User: The target is Cuticular protein 47Eg from Drosophila melanogaster.

Target sequence: NEDANVLRAEQQVNVDGFAYAVELDNSVNVQQKGDLNGEEWVVKGSQSWTSPENVPVSIQYIADANGYQVVSANPPLPTPPPIPEAIQRSLEYIAAHPPSQ

Starting minibinder: MDDEEFVEAVEEALREILKDGPSVEAILEAHQLLQYLTRENGSKNSPKLAIAFNQVLIEALAS

Backbone model:
Amino acid sequence: NEDANVLRAEQQVNVDGFAYAVELDNSVNVQQKGDLNGEEWVVKGSQSWTSPENVPVSIQYIADANGYQVVSANPPLPTPPPIPEAIQRSLEYIAAHPPSQ
Amino acid sequence: MDDEEFVEAVEEALREILKDGPSVEAILEAHQLLQYLTRENGSKNSPKLAIAFNQVLIEALAS
């Protein structure tokens, strides 16, 4: 598992969108497609692999103006993690520099 | 903070979550973090965050 080999790699990039798919020889399959819908990007994707513990993992998501939403996940998503320090620092900056000034 | 700084900060947080390897728990935690952070703030950045996360994930899963 130190070095996985790429079995398939496909990519398309256009002015209004992109798509790529990557398959590695360690069971990883990743697909992502982005489309520019007017002025809004919509990115959809899937990720699947088998963990070293032999647990199959499959996640599908949509990221758009409404946020990053997991459409399906197996295993199910955990509770939200603590906010990392770098992000916490950004939130404190915004609180200290309100936009309405 | 501008959008690029926010995306970079989140990308760094994702790398920290995955620093000890791409365990199932770490990867699911990363997905949930993105969902949580974009629910109230930064939702406009969610496409960029999805792209950045996917890159970090592929790198972690390939190594």

Every structure and binding outcome here is a computed prediction, not a measurement.

In the first round, do the binder edits Q32W and A62W push affinity up or down?

Advisor: Neither direction, the predictions suggest, so the starting design stays. Binder Trp62 meets target Val6 but loses alanine's backbone hydrogen bond with Ala4. Binder Trp32 keeps target Pro80 while giving up Leu77 and Pro81. Gains and losses may cancel.

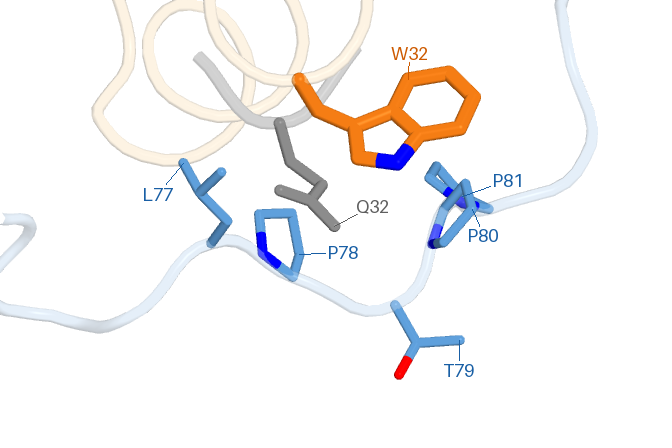
Q32W is shown with the old side chain gray, the new one orange, and target residues, including Leu77, Pro80 and Pro81, blue. Only one of the repeated predictions is pictured each time, with dashes for its possible hydrogen bonds; a bond that most other predictions lack is treated as absent in the text.

User: Should I prioritize N54Q?

Advisor: Yes, predicted binding rises, making this the best design so far. On the binder's third helix, Gln54 keeps hydrogen bonds to target Tyr20 and Gln47 and adds bonds to Tyr61 and the Gln31 backbone. The extra methylene probably lets the amide reach partners that asparagine cannot.

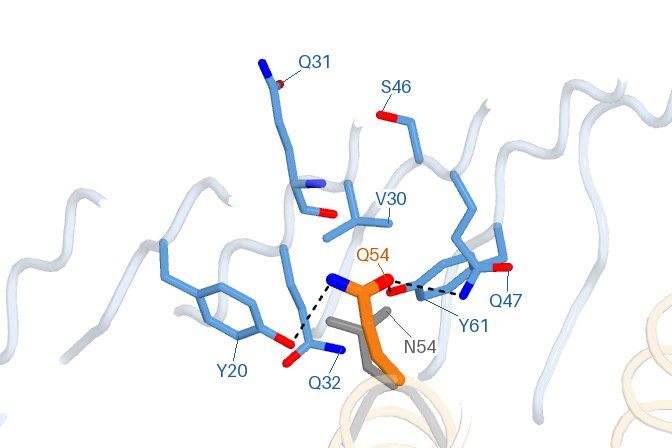
N54Q sits among target Tyr20, Gln31, Gln47 and Tyr61.

User: Rate S46G with Q54N as positive, negative or null for affinity.

Advisor: Negative, as modelled, so neither is kept. Reverting binder position 54 surrenders the bonds just gained. Gly46, early in the same helix, only grazes target Ala63, Gly67 and Tyr68, where serine nestles. Glycine may also loosen the helix, though the reversion alone could explain the drop.

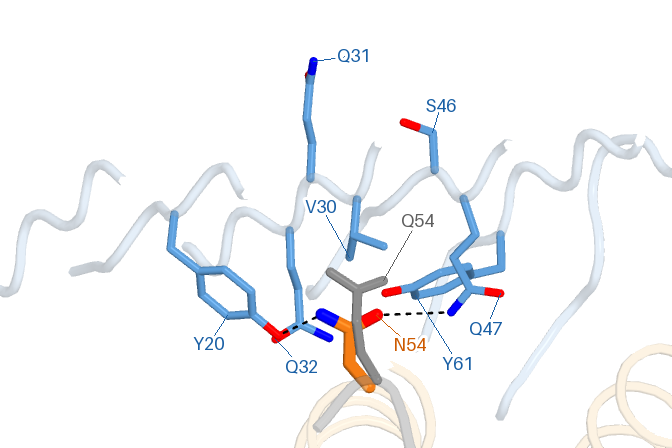
Q54N appears beside target Tyr20, Gln31, Gln47 and Tyr61.

User: Would ordering V10T with I51Q give me a better binder than I have now?

Advisor: No, a worse one is predicted. Binder Thr10, in the first helix, hardly reaches target Ile87, and binder Gln51 retains target Phe18 but loses Val43. Both edits put polar groups against hydrophobic surfaces, a plausible cost.

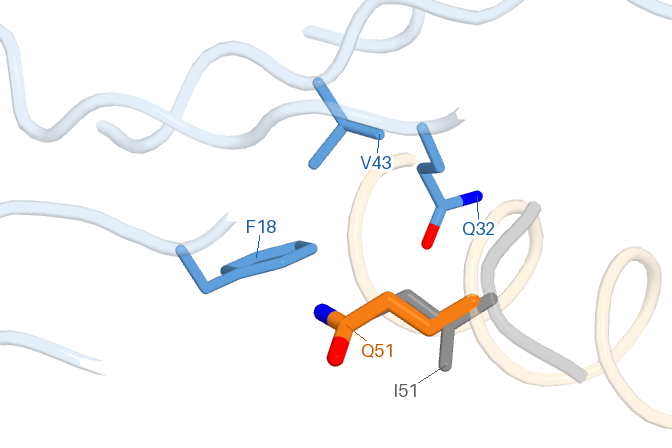
I51Q is drawn with target Phe18, Gln32 and Val43.

User: What's the effect of D3H with A62L on binding?

Advisor: Negative, by prediction. Binder His3 finds a new contact with target Pro99. Binder Leu62 rests against target Ala4 and Leu24 but lacks the backbone bond to Ala4. That loss may matter, although neither edit is isolated.

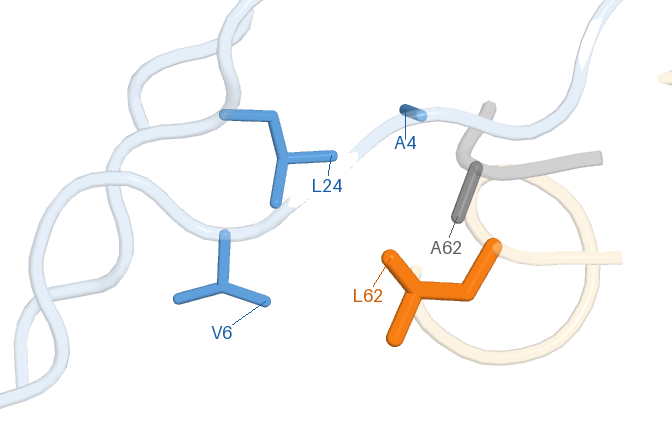
A62L lies near target Ala4, Val6 and Leu24.

User: Do H31N and P47R move affinity up or down?

Advisor: Down in the predictions, and the binder shifts its pose. In its second helix, Asn31 keeps histidine's hydrogen bond to target Tyr68 but loses Gln47 and Ile59. Binder Arg47 adds a bond to the backbone of target Trp41. Shortening residue 31 or removing the rigid proline could each disturb the fit.

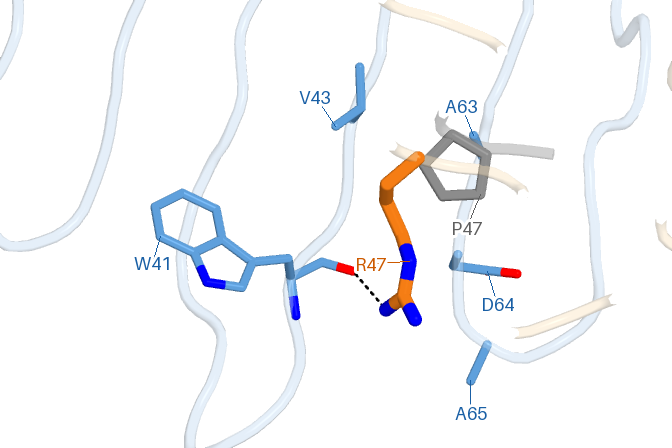
P47R is shown with target Trp41, Val43, Ala63 and Asp64.

User: Is the combination of L33S, I51F and A62M worth prioritizing?

Advisor: No, computed binding falls. Binder Ser33 trades target Pro81 for Ile87, and binder Phe51 trades target Val43 for Tyr20. Binder Met62 keeps its backbone bond and adds target Leu24. Losing Val43 again hints that isoleucine fits position 51 better.

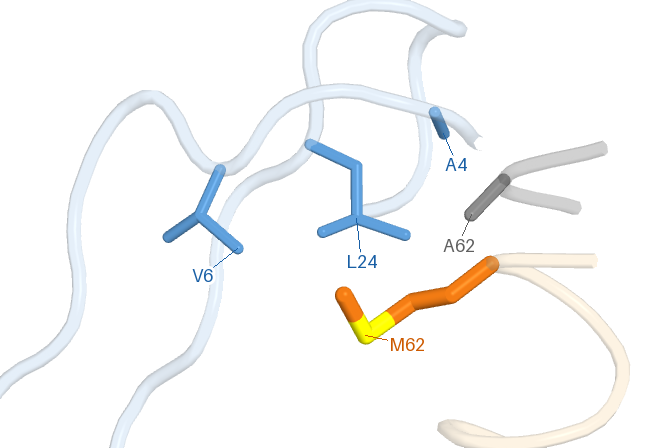
A62M appears alongside target Ala4, Val6 and Leu24.

User: How would you rate E40N with L61F: positive, negative or null?

Advisor: Slightly positive for predicted affinity, and both carry forward. Binder position 40 has no lasting target contact either way. Binder Phe61, like leucine, lies against target Val28 and Trp49 and bonds through its backbone to Asn26. An aromatic ring may fill that patch better, but the unchanged partners leave the cause uncertain.

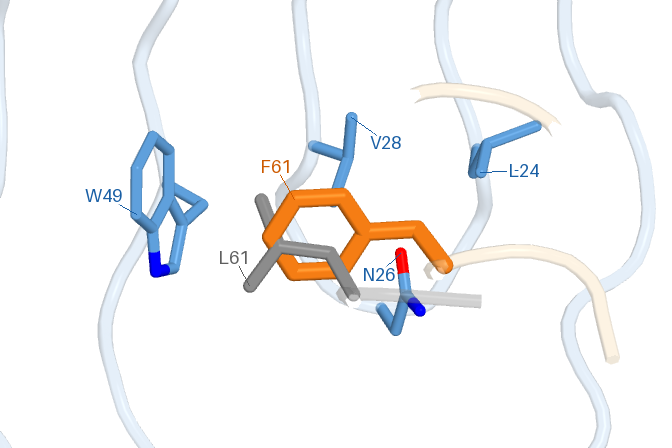
L61F is drawn with target Asn26, Val28 and Trp49.

User: Would ordering S43H with S63H improve on the best design so far?

Advisor: No, expect a worse binder. In the binder's loop, Ser43 bonds to the backbone of target Ala65, whereas His43 does so only through its own backbone. Terminal position 63 stays marginal. The small hydroxyl may suit this loop better.

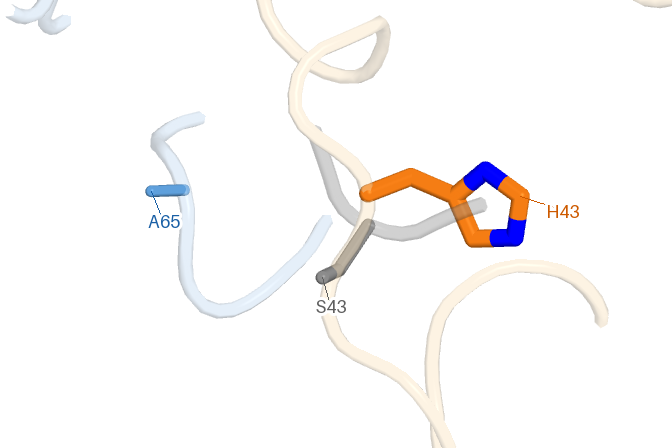
S43H is shown by target Ala65, with the old binder overlaid on the new pose.

User: Briefly, what do Q32M and S46G do to binding?

Advisor: The predicted effect is negative. Binder Met32 spreads over target Leu77, Pro78, Pro80 and Pro81 but forfeits glutamine's bond to the Pro78 backbone. Binder Gly46 again leaves target Ala63, Gly67 and Tyr68 almost untouched, suggesting that this spot needs a side chain.

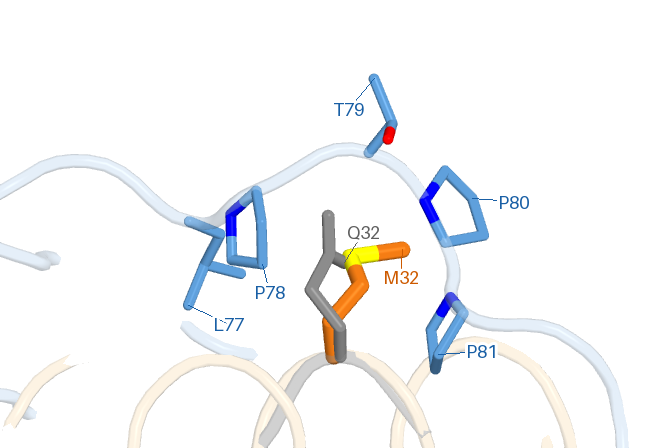
Q32M lies along target Leu77 to Pro81, with the old binder overlaid on the new pose.

User: Which way do S46Y and Q54Y push affinity?

Advisor: Down, as computed. Binder Tyr54 keeps its packing partners but loses all of glutamine's hydrogen bonds. Binder Tyr46 touches target Asn66 and Gly67 while leaving Ala63 and Tyr68, perhaps because the ring is too large for serine's niche.

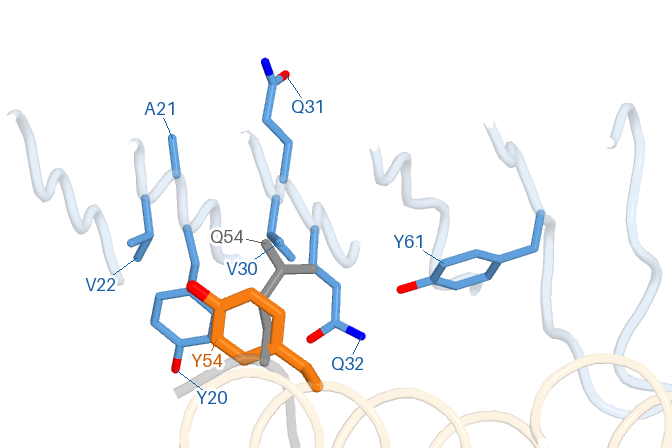
Q54Y sits among target Tyr20, Val30, Gln32 and Tyr61.

User: Should N41Y be a priority?

Advisor: No, predicted binding falls. This binder loop position, previously without a stable partner, gains target Leu91. Elsewhere, binder Gln32, Gln35 and Ser46 lose packing against target Leu77, Val70 and Tyr68, respectively. The new contact may come at the expense of the wider fit.

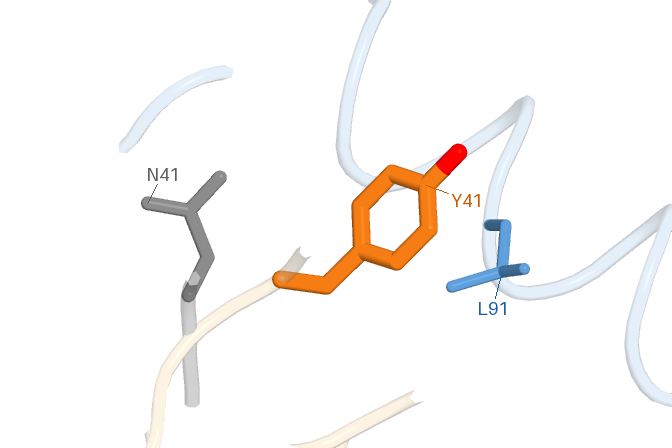
N41Y appears by target Leu91, with the old binder overlaid on the new pose.

User: Rate Q54Y with I58Y for affinity.

Advisor: Negative, the predictions say. Binder Tyr54 again lacks glutamine's hydrogen bonds. A helical turn away, Tyr58 keeps target Val22 but loses Tyr20 and Val30. Neighboring bulky rings probably fit these target strands poorly.

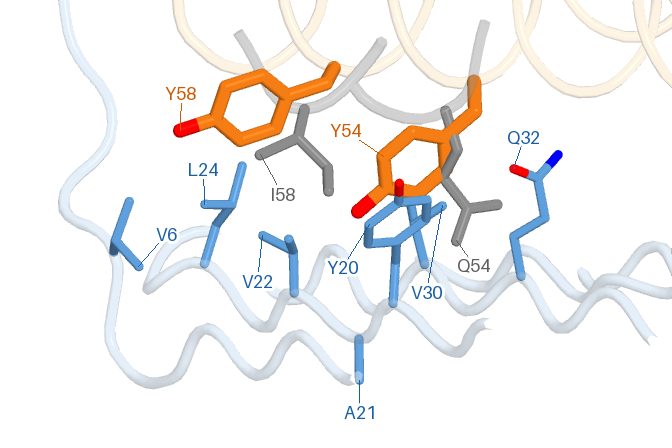
Q54Y and I58Y are drawn with target Tyr20, Val22, Val30 and Gln32.

User: Would L28M with S63N get me a better binder?

Advisor: Yes, a slightly better one is predicted, and both edits stay. On the binder's second helix, Met28 keeps target Ile59 and Pro78 and exchanges Pro75 for Leu77. Binder Asn63 only brushes the target's N-terminus. Flexible methionine may suit the hydrophobic patch, but its contribution isn't isolated.

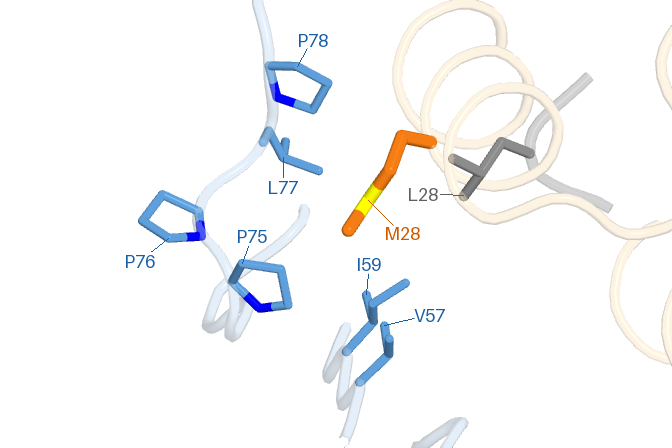
L28M is shown with target Ile59, Pro75, Leu77 and Pro78.

User: What's the effect of Q32M, N41Y and A62M together?

Advisor: Slightly positive, as modelled, so all join the best design so far. Binder Tyr41 now lies against target Ile94, Ala95, Pro98 and Pro99. Binder Met62 adds target Val6 and Leu24 while preserving the Ala4 bond, and binder Met32 trades target Pro78 and Pro80 for Pro81. Each edit also appears in an earlier losing round, so their value seems to depend on context.

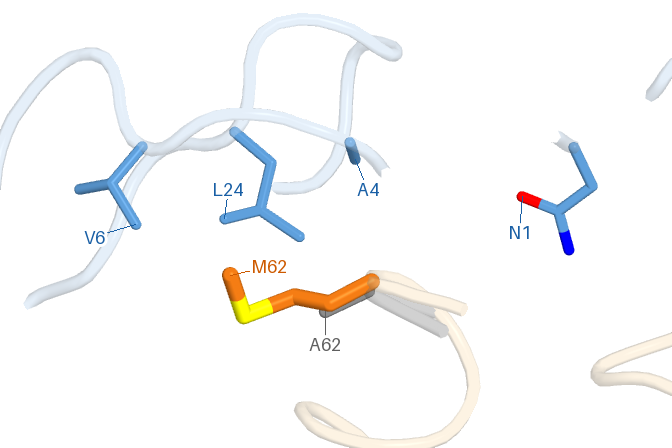
A62M sits near target Asn1, Ala4, Val6 and Leu24.

User: Do I27V and S46A send affinity up or down?

Advisor: Slightly up in the predictions, and both are kept. Binder Val27 touches target Trp49 just as isoleucine does. Binder Ala46 keeps target Ala63 and Gly67 and regains Tyr68, lost in the previous round. Alanine favors helices, and its methyl may supply the packing glycine lacks without tyrosine's bulk, though either edit could be responsible.

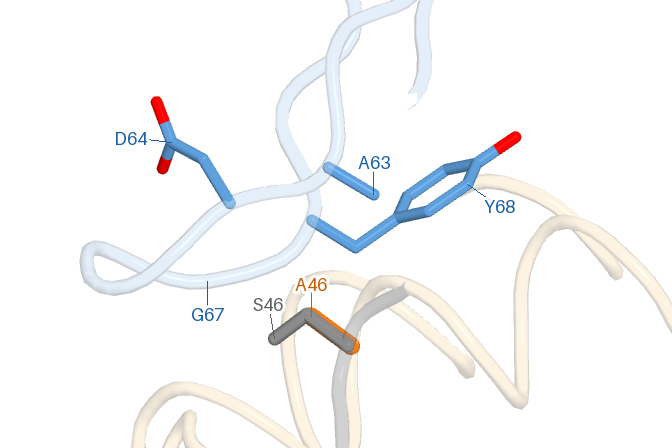
S46A appears with target Ala63, Asp64, Gly67 and Tyr68.

User: Should I prioritize F6W, Q35M and A50F together?

Advisor: No, predicted binding falls sharply. Binder Trp6 keeps phenylalanine's partners, but binder Met35 loses target Gln69 and Val70, including the hydrogen bond to Val70's backbone. Binder Phe50 gains target Phe18 while losing Tyr68 and its own backbone bond to target Gln32. Lost polar anchors and crowding are plausible causes.

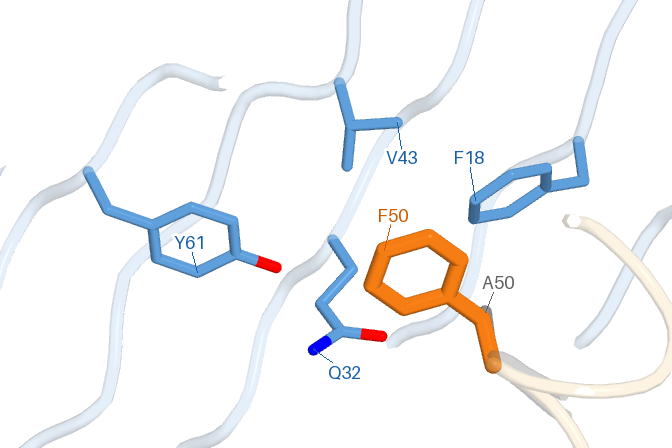
A50F is drawn with target Phe18, Gln32, Val43 and Tyr61, with the old binder overlaid on the new pose.

User: Which design is best overall?

Advisor: It carries I27V, L28M, Q32M, E40N, N41Y, S46A, N54Q, L61F, A62M and S63N. It is predicted to bind far better than the start, with a confidently modelled interface.

Final sequence: MDDEEFVEAVEEALREILKDGPSVEAVMEAHMLLQYLTRNYGSKNAPKLAIAFQQVLIEAFMN

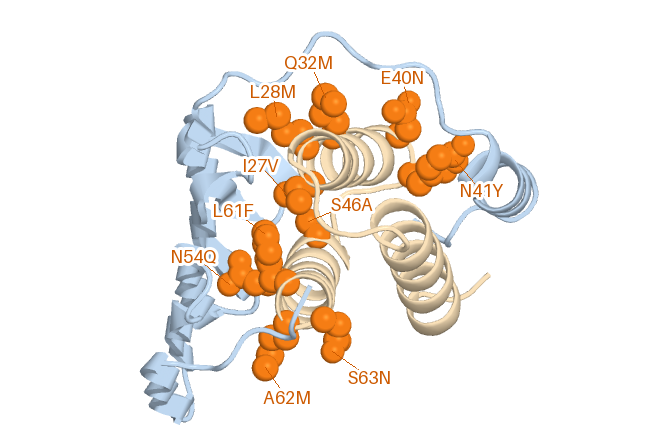
The final complex shows the target pale blue, the binder pale orange, and side chains that differ from the start as orange spheres.

User: What does this target want from a binder?

Advisor: The predictions favor well-placed hydrogen bonds to the target's strands, surrounded by hydrophobic packing. Binder Gln54 has the clearest support, reaching target Tyr20, Gln31, Gln47 and Tyr61. Binder His31 and Gln35 appear to anchor the second helix at target Gln47, Tyr68 and Val70.

The remaining evidence comes mostly from combined edits. On the binder, it favors small residues at 43, 46 and 50, isoleucine at 51 and 58, methionine at 28 and phenylalanine at 61. Met32, Tyr41 and Met62 are favored as a set.

The predictions argue against glycine at 46, large rings at 46, 50, 54 or 58, polar replacements at 10 or 51, and giving up the hydrogen bonds at 31, 35 or 54.